Editing an antibody Fv against a Tail X family protein

Target, a Tail X family protein from Alphaproteobacteria: MADLTTIEPAIGGETLDHLCWRTLGSADAIEHVLALNPRLTSVVLPEGAAVILPARSPSPRMLETVQLWS

Starting binder (heavy chain H:, light chain L:, each numbered sequentially): VH: EVQLVESGAEVKKPGASVKVSCKASGYNFTNGKLHWVRQAPGQRLEWMGWINIGLNVIKYSQKFQDRVTITRDTSASTAYMELSSLRSEDTAIYYCARNGSDDDDFSDQLGAELKWYWGQGTLVTVSS VL: QSALTQPASVSGSPGQSITISCTGTSSDVLLDNQLSWFQQHPGKAPKLMLYDVSKRPSGVSSRFSGSKSGNTASLTISGLQAEDEADYYCSSLTSSASYVFGGGTKLTVL

The two are predicted to dock like this:
């Protein structure tokens, strides 16, 4: 399970780095996400665009934020 | 139907640069990632970098990043790799390879089938 | 050392099955099932045999199959034939968005 990609639908008008932040806890993986999504021709995503994400454990910062109920 | 046609063989002197082209056909050139991979005689395949054509975003191999430049011309459906400061150990066949979905039709449910298609290779010989 | 380790050579007789391994030596390879296998005959460009660990592109014989367990991927060729004699490479997308190739395996058909 942890070794499989996932698919995240984009929020209309969000940027790819914002999608990476909300799903992966950082934009560090943006190049990896670009490698997985060669059909992306814009970093501003249309509503519902299917973005393939690497299988990653949540970052410590992301887990900390979720636990604070933000 | 996907076809990548590379430029012809080159003979260069040490210290020169070489620019290899890769002309694509049979798919939407802006939908895809294109790799440059080289192979010295009798040696393994060695990845040099990729370009996301639509976004013009490039990832270089750490080994080559100081000497390689990858570019593209979308109006010509052509990608380029330029290697500078050539040495004799740069003698190799240089391949372009497409990594992306086969489907130029958005009717696919996922659209993320990342296949590889290879050009025929360009021999670059570096000799004094 | 490559981040993907393959045996230098394997051999088999016609009709036998053989397996070529590809082992990740660091935690940043073989993620996401982003692993491909290529066949290369002398003087030819590589040819894709499998992608996403086990998927066959159109035109590739069902004699070629793939699997992955932990940090080791495997290419299995059943019903070995003389034309299968070639070099075989695995390749993986890394967590840093680069690609790595294994060192290659020379398959000899005796």
């Amino acid at each position: 399970m942890a070794d499989l990609t996932t698919i995240e639908p984009a929020i209309g008008g969000e940027t790819l780095d914002h999608l990476c932040w909300r799903t992966l806890g950082s934009a560090d993986a943006i190049e990896h996400v670009l490698a997985l999504n060669p059909r992306l021709t814009s970093v501003v995503l249309p509503e519902g665009a299917a973005v393939i994400l690497p299988a990653r454990s949540p970052s410590p910062r992301m887990l900390e934020t979720v636990q604070l109920w933000s | 139907e996907v076809q990548l046609v590379e430029s012809g063989a080159e003979v260069k002197k040490p210290g020169a640069s070489v620019k290899v082209s890769c002309k694509a056909s049979g798919y939407n050139f802006t939908n895809g990632k294109l790799h440059w991979v080289r192979q010295a005689p009798g040696q393994r395949l060695e990845w040099m970098g990729w370009i996301n054509i639509g976004l013009n975003v490039i990832k270089y191999s750490q080994k080559f990043q100081d000497r390689v430049t990858i570019t593209r011309d979308t109006s010509a459906s052509t990608a380029y790799m330029e290697l500078s400061s050539l040495r004799s150990e740069d003698t190799a066949i240089y391949y372009c390879a497409r990594n992306g979905s086969d489907d130029d039709d958005f009717s696919d449910q996922l659209g993320a089938e990342l296949k590889w298609y290879w050009g025929q290779g360009t021999l670059v010989t570096v000799s004094s | 050392q490559s981040a993907l380790t393959q045996p230098a050579s394997v051999s088999g007789s016609p009709g036998q099955s053989i397996t070529i391994s590809c082992t990740g030596t660091s935690s940043d390879v073989l993620l996401d099932n982003q692993l491909s296998w290529f066949q290369q005959h002398p003087g030819k460009a590589p040819k894709l045999m499998l992608y996403d660990v086990s998927k066959r592109p159109s035109g590739v014989s069902s004699r070629f199959s793939g699997s992955k367990s932990g940090n080791t991927a495997s290419l299995t060729i059943s019903g070995l034939q003389a034309e299968d004699e070639a070099d075989y490479y695995c390749s993986s997308l890394t967590s840093s968005a680069s690609y790595v190739f294994g060192g290659g395996t020379k398959l000899t058909v005796l």

All structures and binding changes described here are computational predictions, not experimental observations.

1. Q: What verdict would you give H:T30F, in CDR-H1, for binding the target? A: Neutral; predicted binding is flat, so the starting binder remains the working design. H:Thr30 only grazes target Thr41, and the much larger phenylalanine does no more. The ring finds no new surface to cover, while H:Leu55 loses its packing against target Val43.

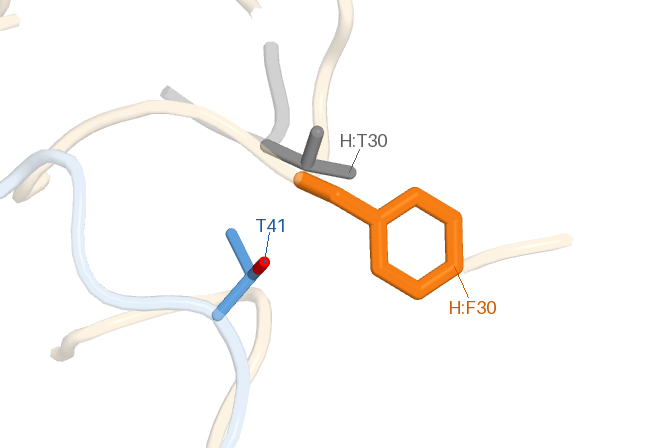
H:T30F, with the old side chain in gray, the new one in orange and target Thr41 in blue. These views use one predicted model apiece and draw its polar contacts as dashes; the discussion ignores those that don't recur across predictions.

2. Q: If L:Y99P, in CDR-L3, were adopted, would it be worth keeping? A: No, predicted binding declines. L:Tyr99 makes only a glancing contact with target Ala35, and the mutant cannot be placed reliably on the target. Proline restricts the backbone and removes an amide hydrogen, so it may distort the loop, though there are no dependable new contacts to confirm this.

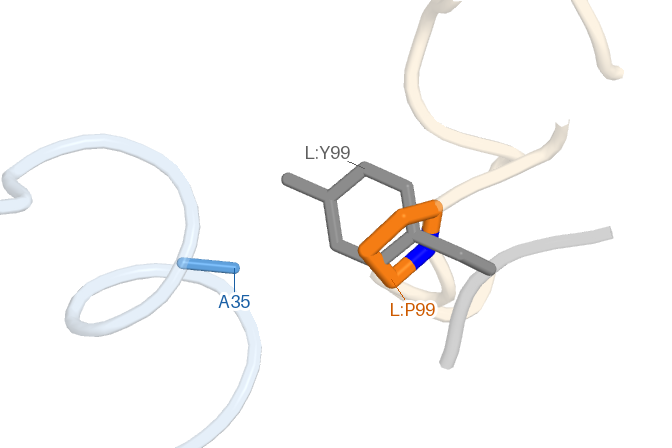
L:Y99P beside target Ala35.

3. Q: Could H:G54P+H:G111R, in CDR-H2 and CDR-H3, give the binder a tighter hold? A: No, the modelled hold stays similar, and neither edit is kept. H:Pro54 packs against target Thr41, which the glycine only brushed, while position H:111 has no lasting contact either way. The binder shifts, gaining packing on target Glu31, Leu34 and Thr41. It also loses the backbone hydrogen bond from H:Gly32 to target Pro38 and the contacts of H:Leu55 with target Thr41 and Ser42. Gains and losses appear to cancel.

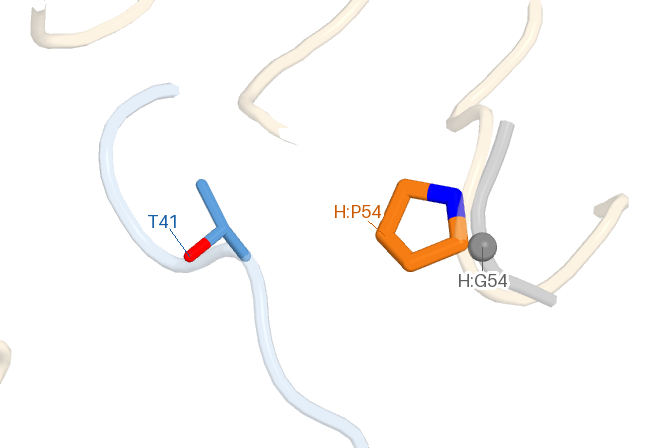
H:G54P beside target Thr41, with the old binder laid onto the new pose.

4. Q: Is binding lost with H:K33T, in CDR-H1? A: No, a gain is predicted, and this mutant becomes the working design. H:Lys33 hydrogen-bonds to the backbone of target Ala35, whereas threonine rests against target Pro38. H:Asn99 now packs on that proline too, although H:Gly32 loses its backbone bond to it. A short, branched side chain probably suits the nonpolar proline ring better than a long, charged one.

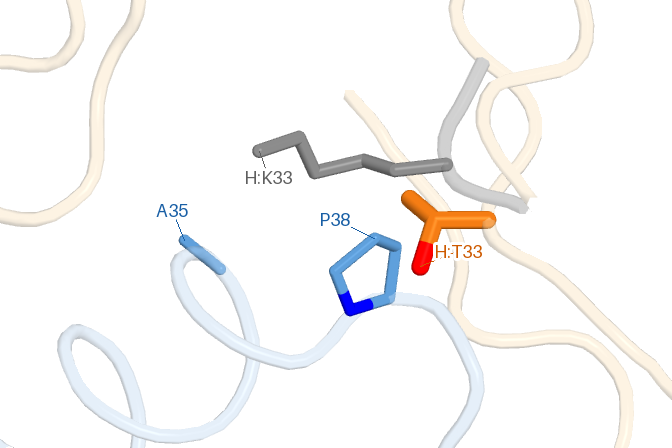
H:K33T with target Ala35 and Pro38.

5. Q: What is the net effect of making H:Q109D in CDR-H3 of the working design? A: A net loss in predicted binding, so glutamine stays. H:Gln109 hydrogen-bonds to target Asn37, while aspartate merely skims target Arg39 and Ala50. Aspartate is shorter and its side chain cannot donate a hydrogen bond, either of which could explain the loss. No salt bridge to the arginine forms in compensation.

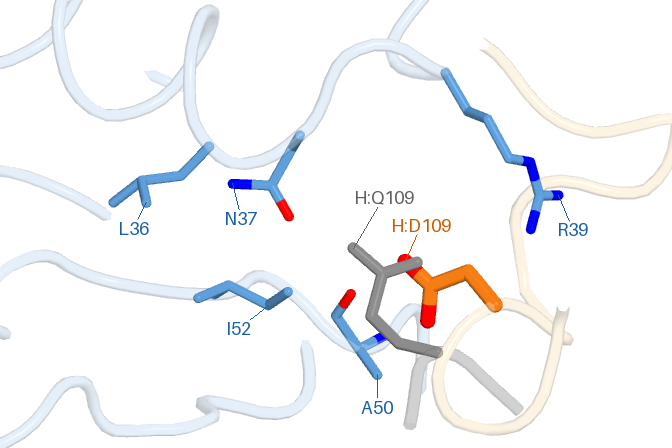
H:Q109D with target residues including Asn37, Arg39 and Ala50.

6. Q: Should I worry about what H:V57Q, in CDR-H2, does to binding? A: Yes, binding is predicted to worsen, and the edit is dropped. H:Val57 sits against Leu34 on a target helix. Glutamine instead bonds to the backbone of target Glu31 and packs on Ala35, with the binder in a different pose. The new polar contact seems a poor trade for a match between two hydrophobic side chains.

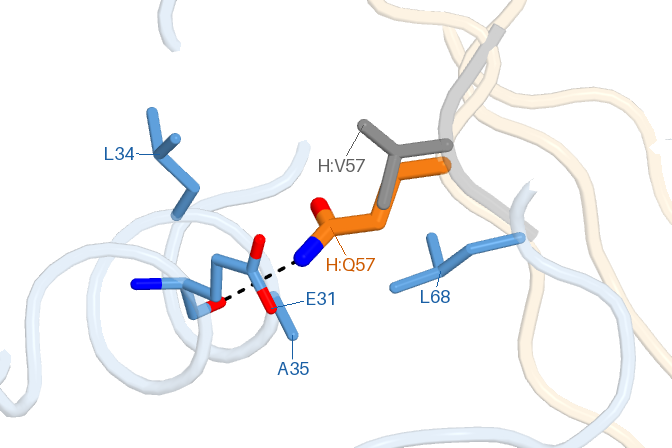
H:V57Q near target Glu31, Leu34 and Ala35, with the old binder laid onto the new pose.

7. Q: What is your verdict on L:L31I+L:D32E, in CDR-L1? A: Favourable; computed binding goes up, and both edits join the working design. L:Leu31 has no stable contact, and isoleucine lightly touches target Asp3 and His32. Just before the edit, L:Asp32 packs only on target Thr5. Glutamate also packs on target Pro54 and Ala55 and hydrogen-bonds to His32 and the Ala55 backbone, largely restoring contacts that aspartate makes in the starting binder. Its longer reach may help, but neither edit is tested alone, so the credit belongs to the pair.

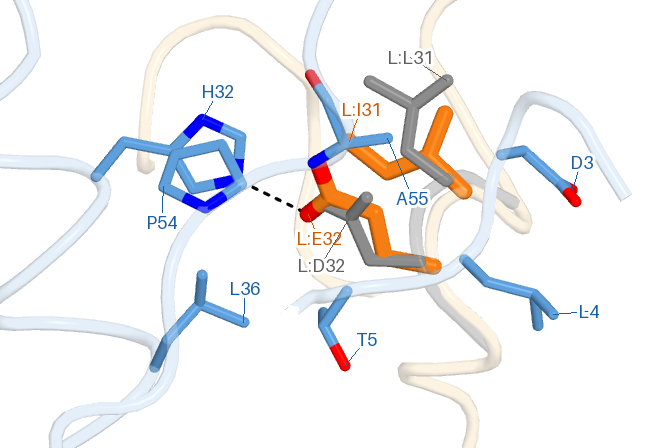
L:L31I+L:D32E with target residues including Asp3, Thr5, His32, Pro54 and Ala55.

8. Q: Would H:L110V, in CDR-H3, be worth keeping for binding purposes? A: Not especially; predicted binding barely changes, and leucine stays. Both side chains lie against Ile7 and Ala50 on the target's strands, so the smaller one appears to do the same job. Elsewhere, H:Gln109 gains packing on target Arg39, while CDR-H1 loses packing on target Thr41 and a hydrogen bond to Pro38.

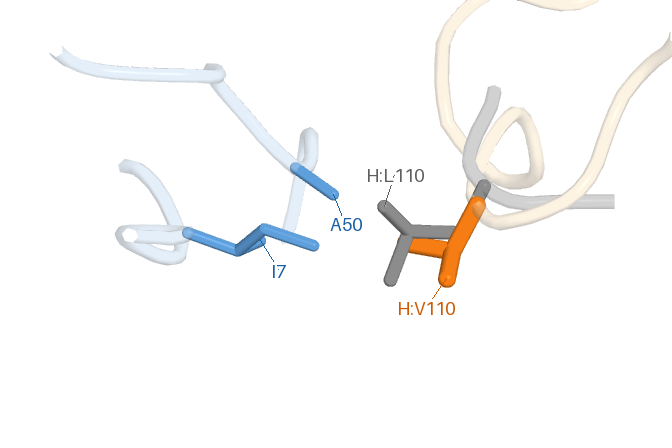
H:L110V with target Ile7 and Ala50.

9. Q: Could L:L30A, in CDR-L1, tighten the hold on the target? A: No, a looser hold is predicted, and the edit is set aside. Leucine and alanine both just brush target Asp3. However, nearby L:Glu32 loses its packing on target Thr5 and its hydrogen bond to His32. H:Trp50 also leaves target Glu31, though L:Leu93 regains target His32. The leucine may therefore support the loop that positions L:Glu32.

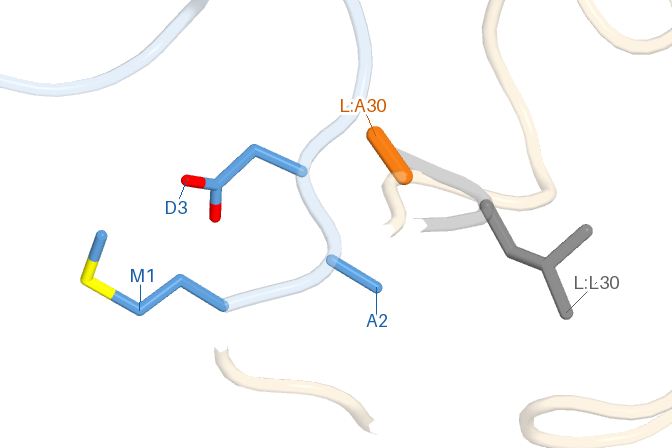
L:L30A near target Met1, Ala2 and Asp3, with the old binder laid onto the new pose.

10. Q: Is binding lost with L:A97T, in CDR-L3? A: Yes, modelled binding declines, so alanine stays. Threonine keeps alanine's packing on target Glu31 and His32 and adds a hydrogen bond to Glu31, while H:Gln109 gains contact with target Ala50. Yet H:Trp50 loses its packing on that glutamate, and H:Thr33 loses a bond to target Pro38. The extra bulk may unsettle the fit around the helix by more than a new hydrogen bond repays.

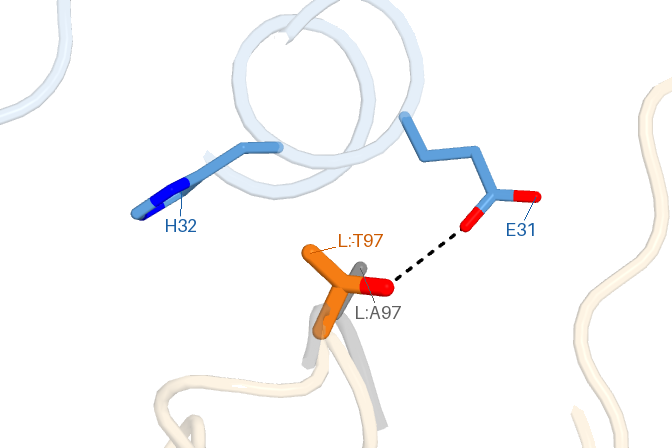
L:A97T with target Glu31 and His32.

11. Q: What is the net effect of L:L93F, in CDR-L3? A: A large net loss in predicted binding, and the working design is unchanged. L:Leu93 nestles against target Ala35 and Leu36, whereas phenylalanine keeps only Ala35. L:Ser95 gains a backbone hydrogen bond to target His32, but L:Glu32 loses target Pro54 and H:Thr33 loses its bonds to target Pro38. A broad, rigid ring probably fits this helical surface poorly, despite being hydrophobic like leucine.

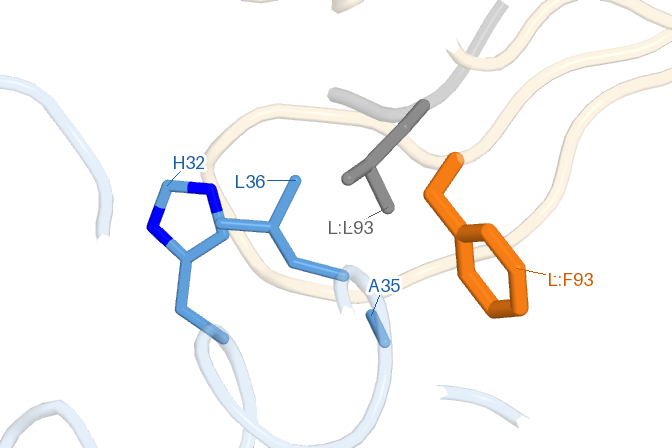
L:L93F with target His32, Ala35 and Leu36.

12. Q: Is H:N99S, in CDR-H3, any cause for worry? A: Yes, binding is expected to weaken, so asparagine is retained. H:Asn99 packs against target Pro38, which the shorter serine hardly reaches, and H:Thr33 loses both its packing and its hydrogen bonds there. New contacts arise with target Leu36, Arg39 and Ile52, but they apparently cannot offset the looser fit around the proline.

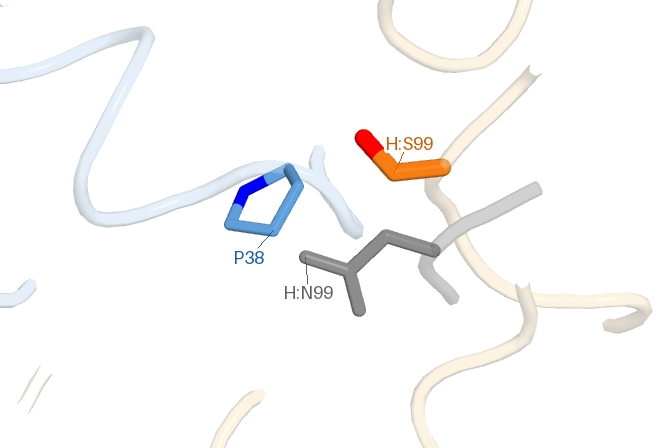
H:N99S beside target Pro38.

13. Q: What verdict does H:D105E, in CDR-H3, earn? A: Neutral; computed binding is flat, and aspartate stays. Either residue hydrogen-bonds to target Arg39 through its own backbone, which plausibly explains why side-chain length matters little. H:Thr33 loses a hydrogen bond to target Pro38 at no evident cost.

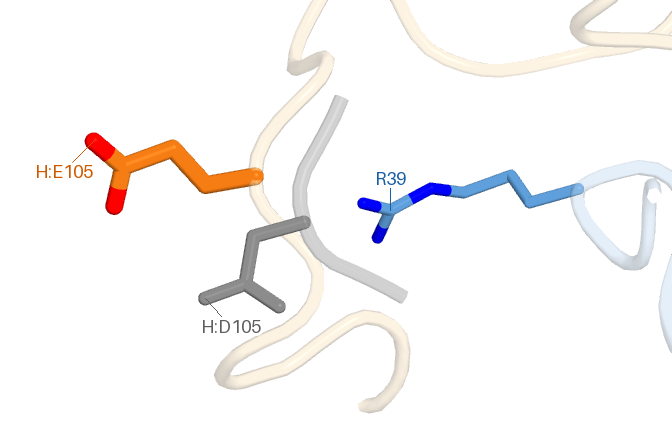
H:D105E beside target Arg39.

14. Q: If H:S101Y, in CDR-H3, were adopted, would it be worth keeping? A: Yes, predicted binding improves, and it enters the working design. Serine packs on target Arg39 alone, while tyrosine spans both Pro38 and Arg39. Aromatic rings pair well with proline rings and arginine side chains. That broader cover seems to outweigh the loss of H:Thr33's hydrogen bonds to the proline and of H:Asn31's packing on target Thr41.

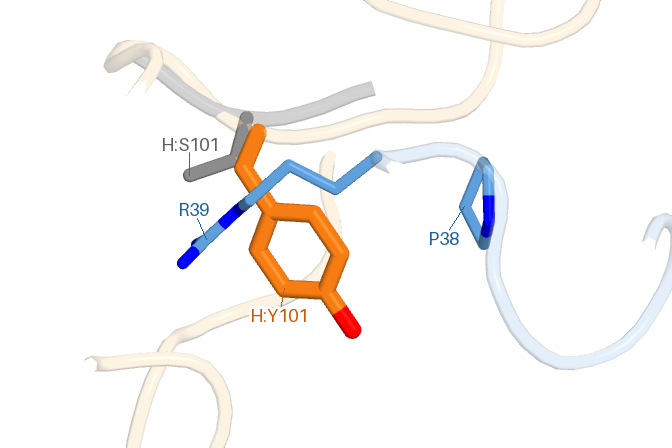
H:S101Y with target Pro38 and Arg39.

15. Q: Could H:L55K, in CDR-H2, give a tighter hold? A: No, the predicted hold is far looser, and leucine stays. H:Leu55 lies along Thr41, Ser42 and Val43 in a target loop. The mutant has no trustworthy bound arrangement, so its contacts cannot be read. A likely cause is the cost of putting a charge where a nonpolar side chain covers uncharged surface.

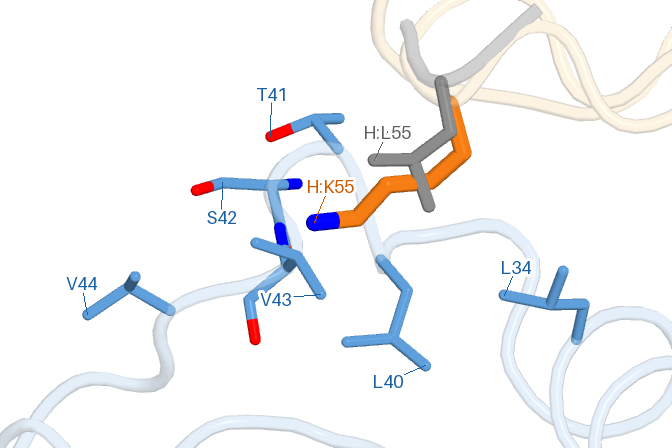
H:L55K near target Thr41, Ser42 and Val43, with the mutant laid onto the earlier design's pose.

16. Q: Is binding lost with H:L110R, in CDR-H3? A: No, it is predicted to be preserved, though without a gain the edit is not kept. Arginine gives up leucine's packing on target Ile7 and Ala50 and finds no steady partner. Since leucine, valine and arginine all fare alike, this packing probably contributes little.

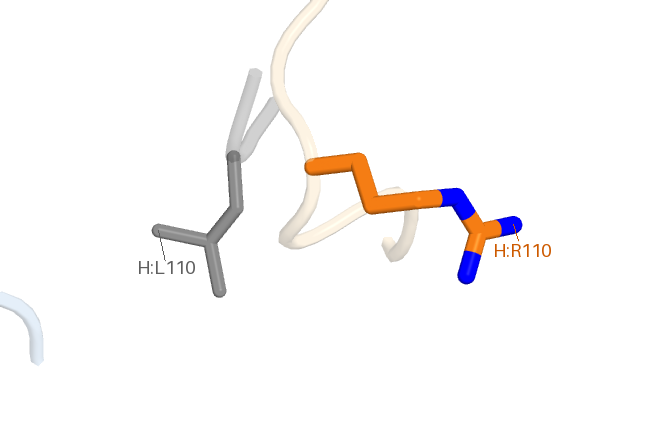
H:L110R, with the old binder laid onto the new pose and no target residue close enough to draw.

The best design carries H:K33T+H:S101Y+L:L31I+L:D32E. It is predicted to bind far better than the starting binder, with a confidently modelled interface.

Final sequence: VH: EVQLVESGAEVKKPGASVKVSCKASGYNFTNGTLHWVRQAPGQRLEWMGWINIGLNVIKYSQKFQDRVTITRDTSASTAYMELSSLRSEDTAIYYCARNGYDDDDFSDQLGAELKWYWGQGTLVTVSS VL: QSALTQPASVSGSPGQSITISCTGTSSDVLIENQLSWFQQHPGKAPKLMLYDVSKRPSGVSSRFSGSKSGNTASLTISGLQAEDEADYYCSSLTSSASYVFGGGTKLTVL

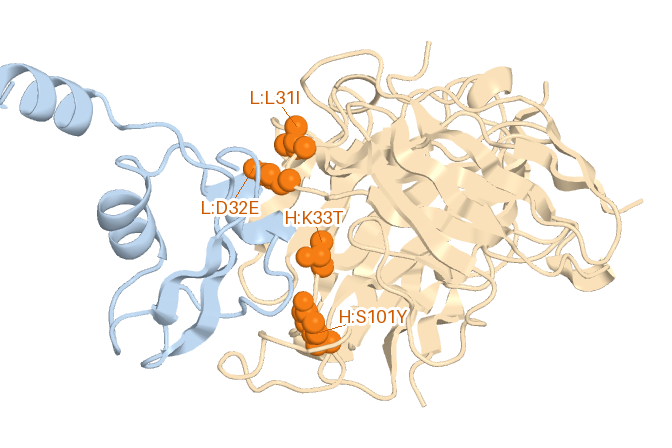
The final complex, with the target pale blue, the binder pale orange and the side chains changed from the start as orange spheres.

On the target loop around Pro38 and Arg39, the predictions favour close packing by uncharged side chains: a compact threonine at H:33, asparagine over serine at H:99 and tyrosine at H:101. H:Phe106 bridges this loop and the target strand at Ala49 to Val51, while H:Gly32, H:Asn52 and H:Asp105 supply hydrogen bonds. Further along the loop, nonpolar H:Leu55 is strongly preferred to lysine.

On the target helix from Glu31 to Leu36, they favour modest nonpolar side chains at H:Val57, L:Leu93 and L:Ala97. H:Trp50, L:Gln34 and the salt bridge from H:Lys59 to target Glu31 complete this face, though none is tested by an edit. In CDR-L1, they favour L:Ile31 and L:Glu32 together, with L:Leu30 left in place.

The predictions argue against extra bulk or polarity facing the helix, aspartate at H:109 and proline at L:99. They also suggest caution with residues that scarcely touch the target, since some may hold a binding loop in shape.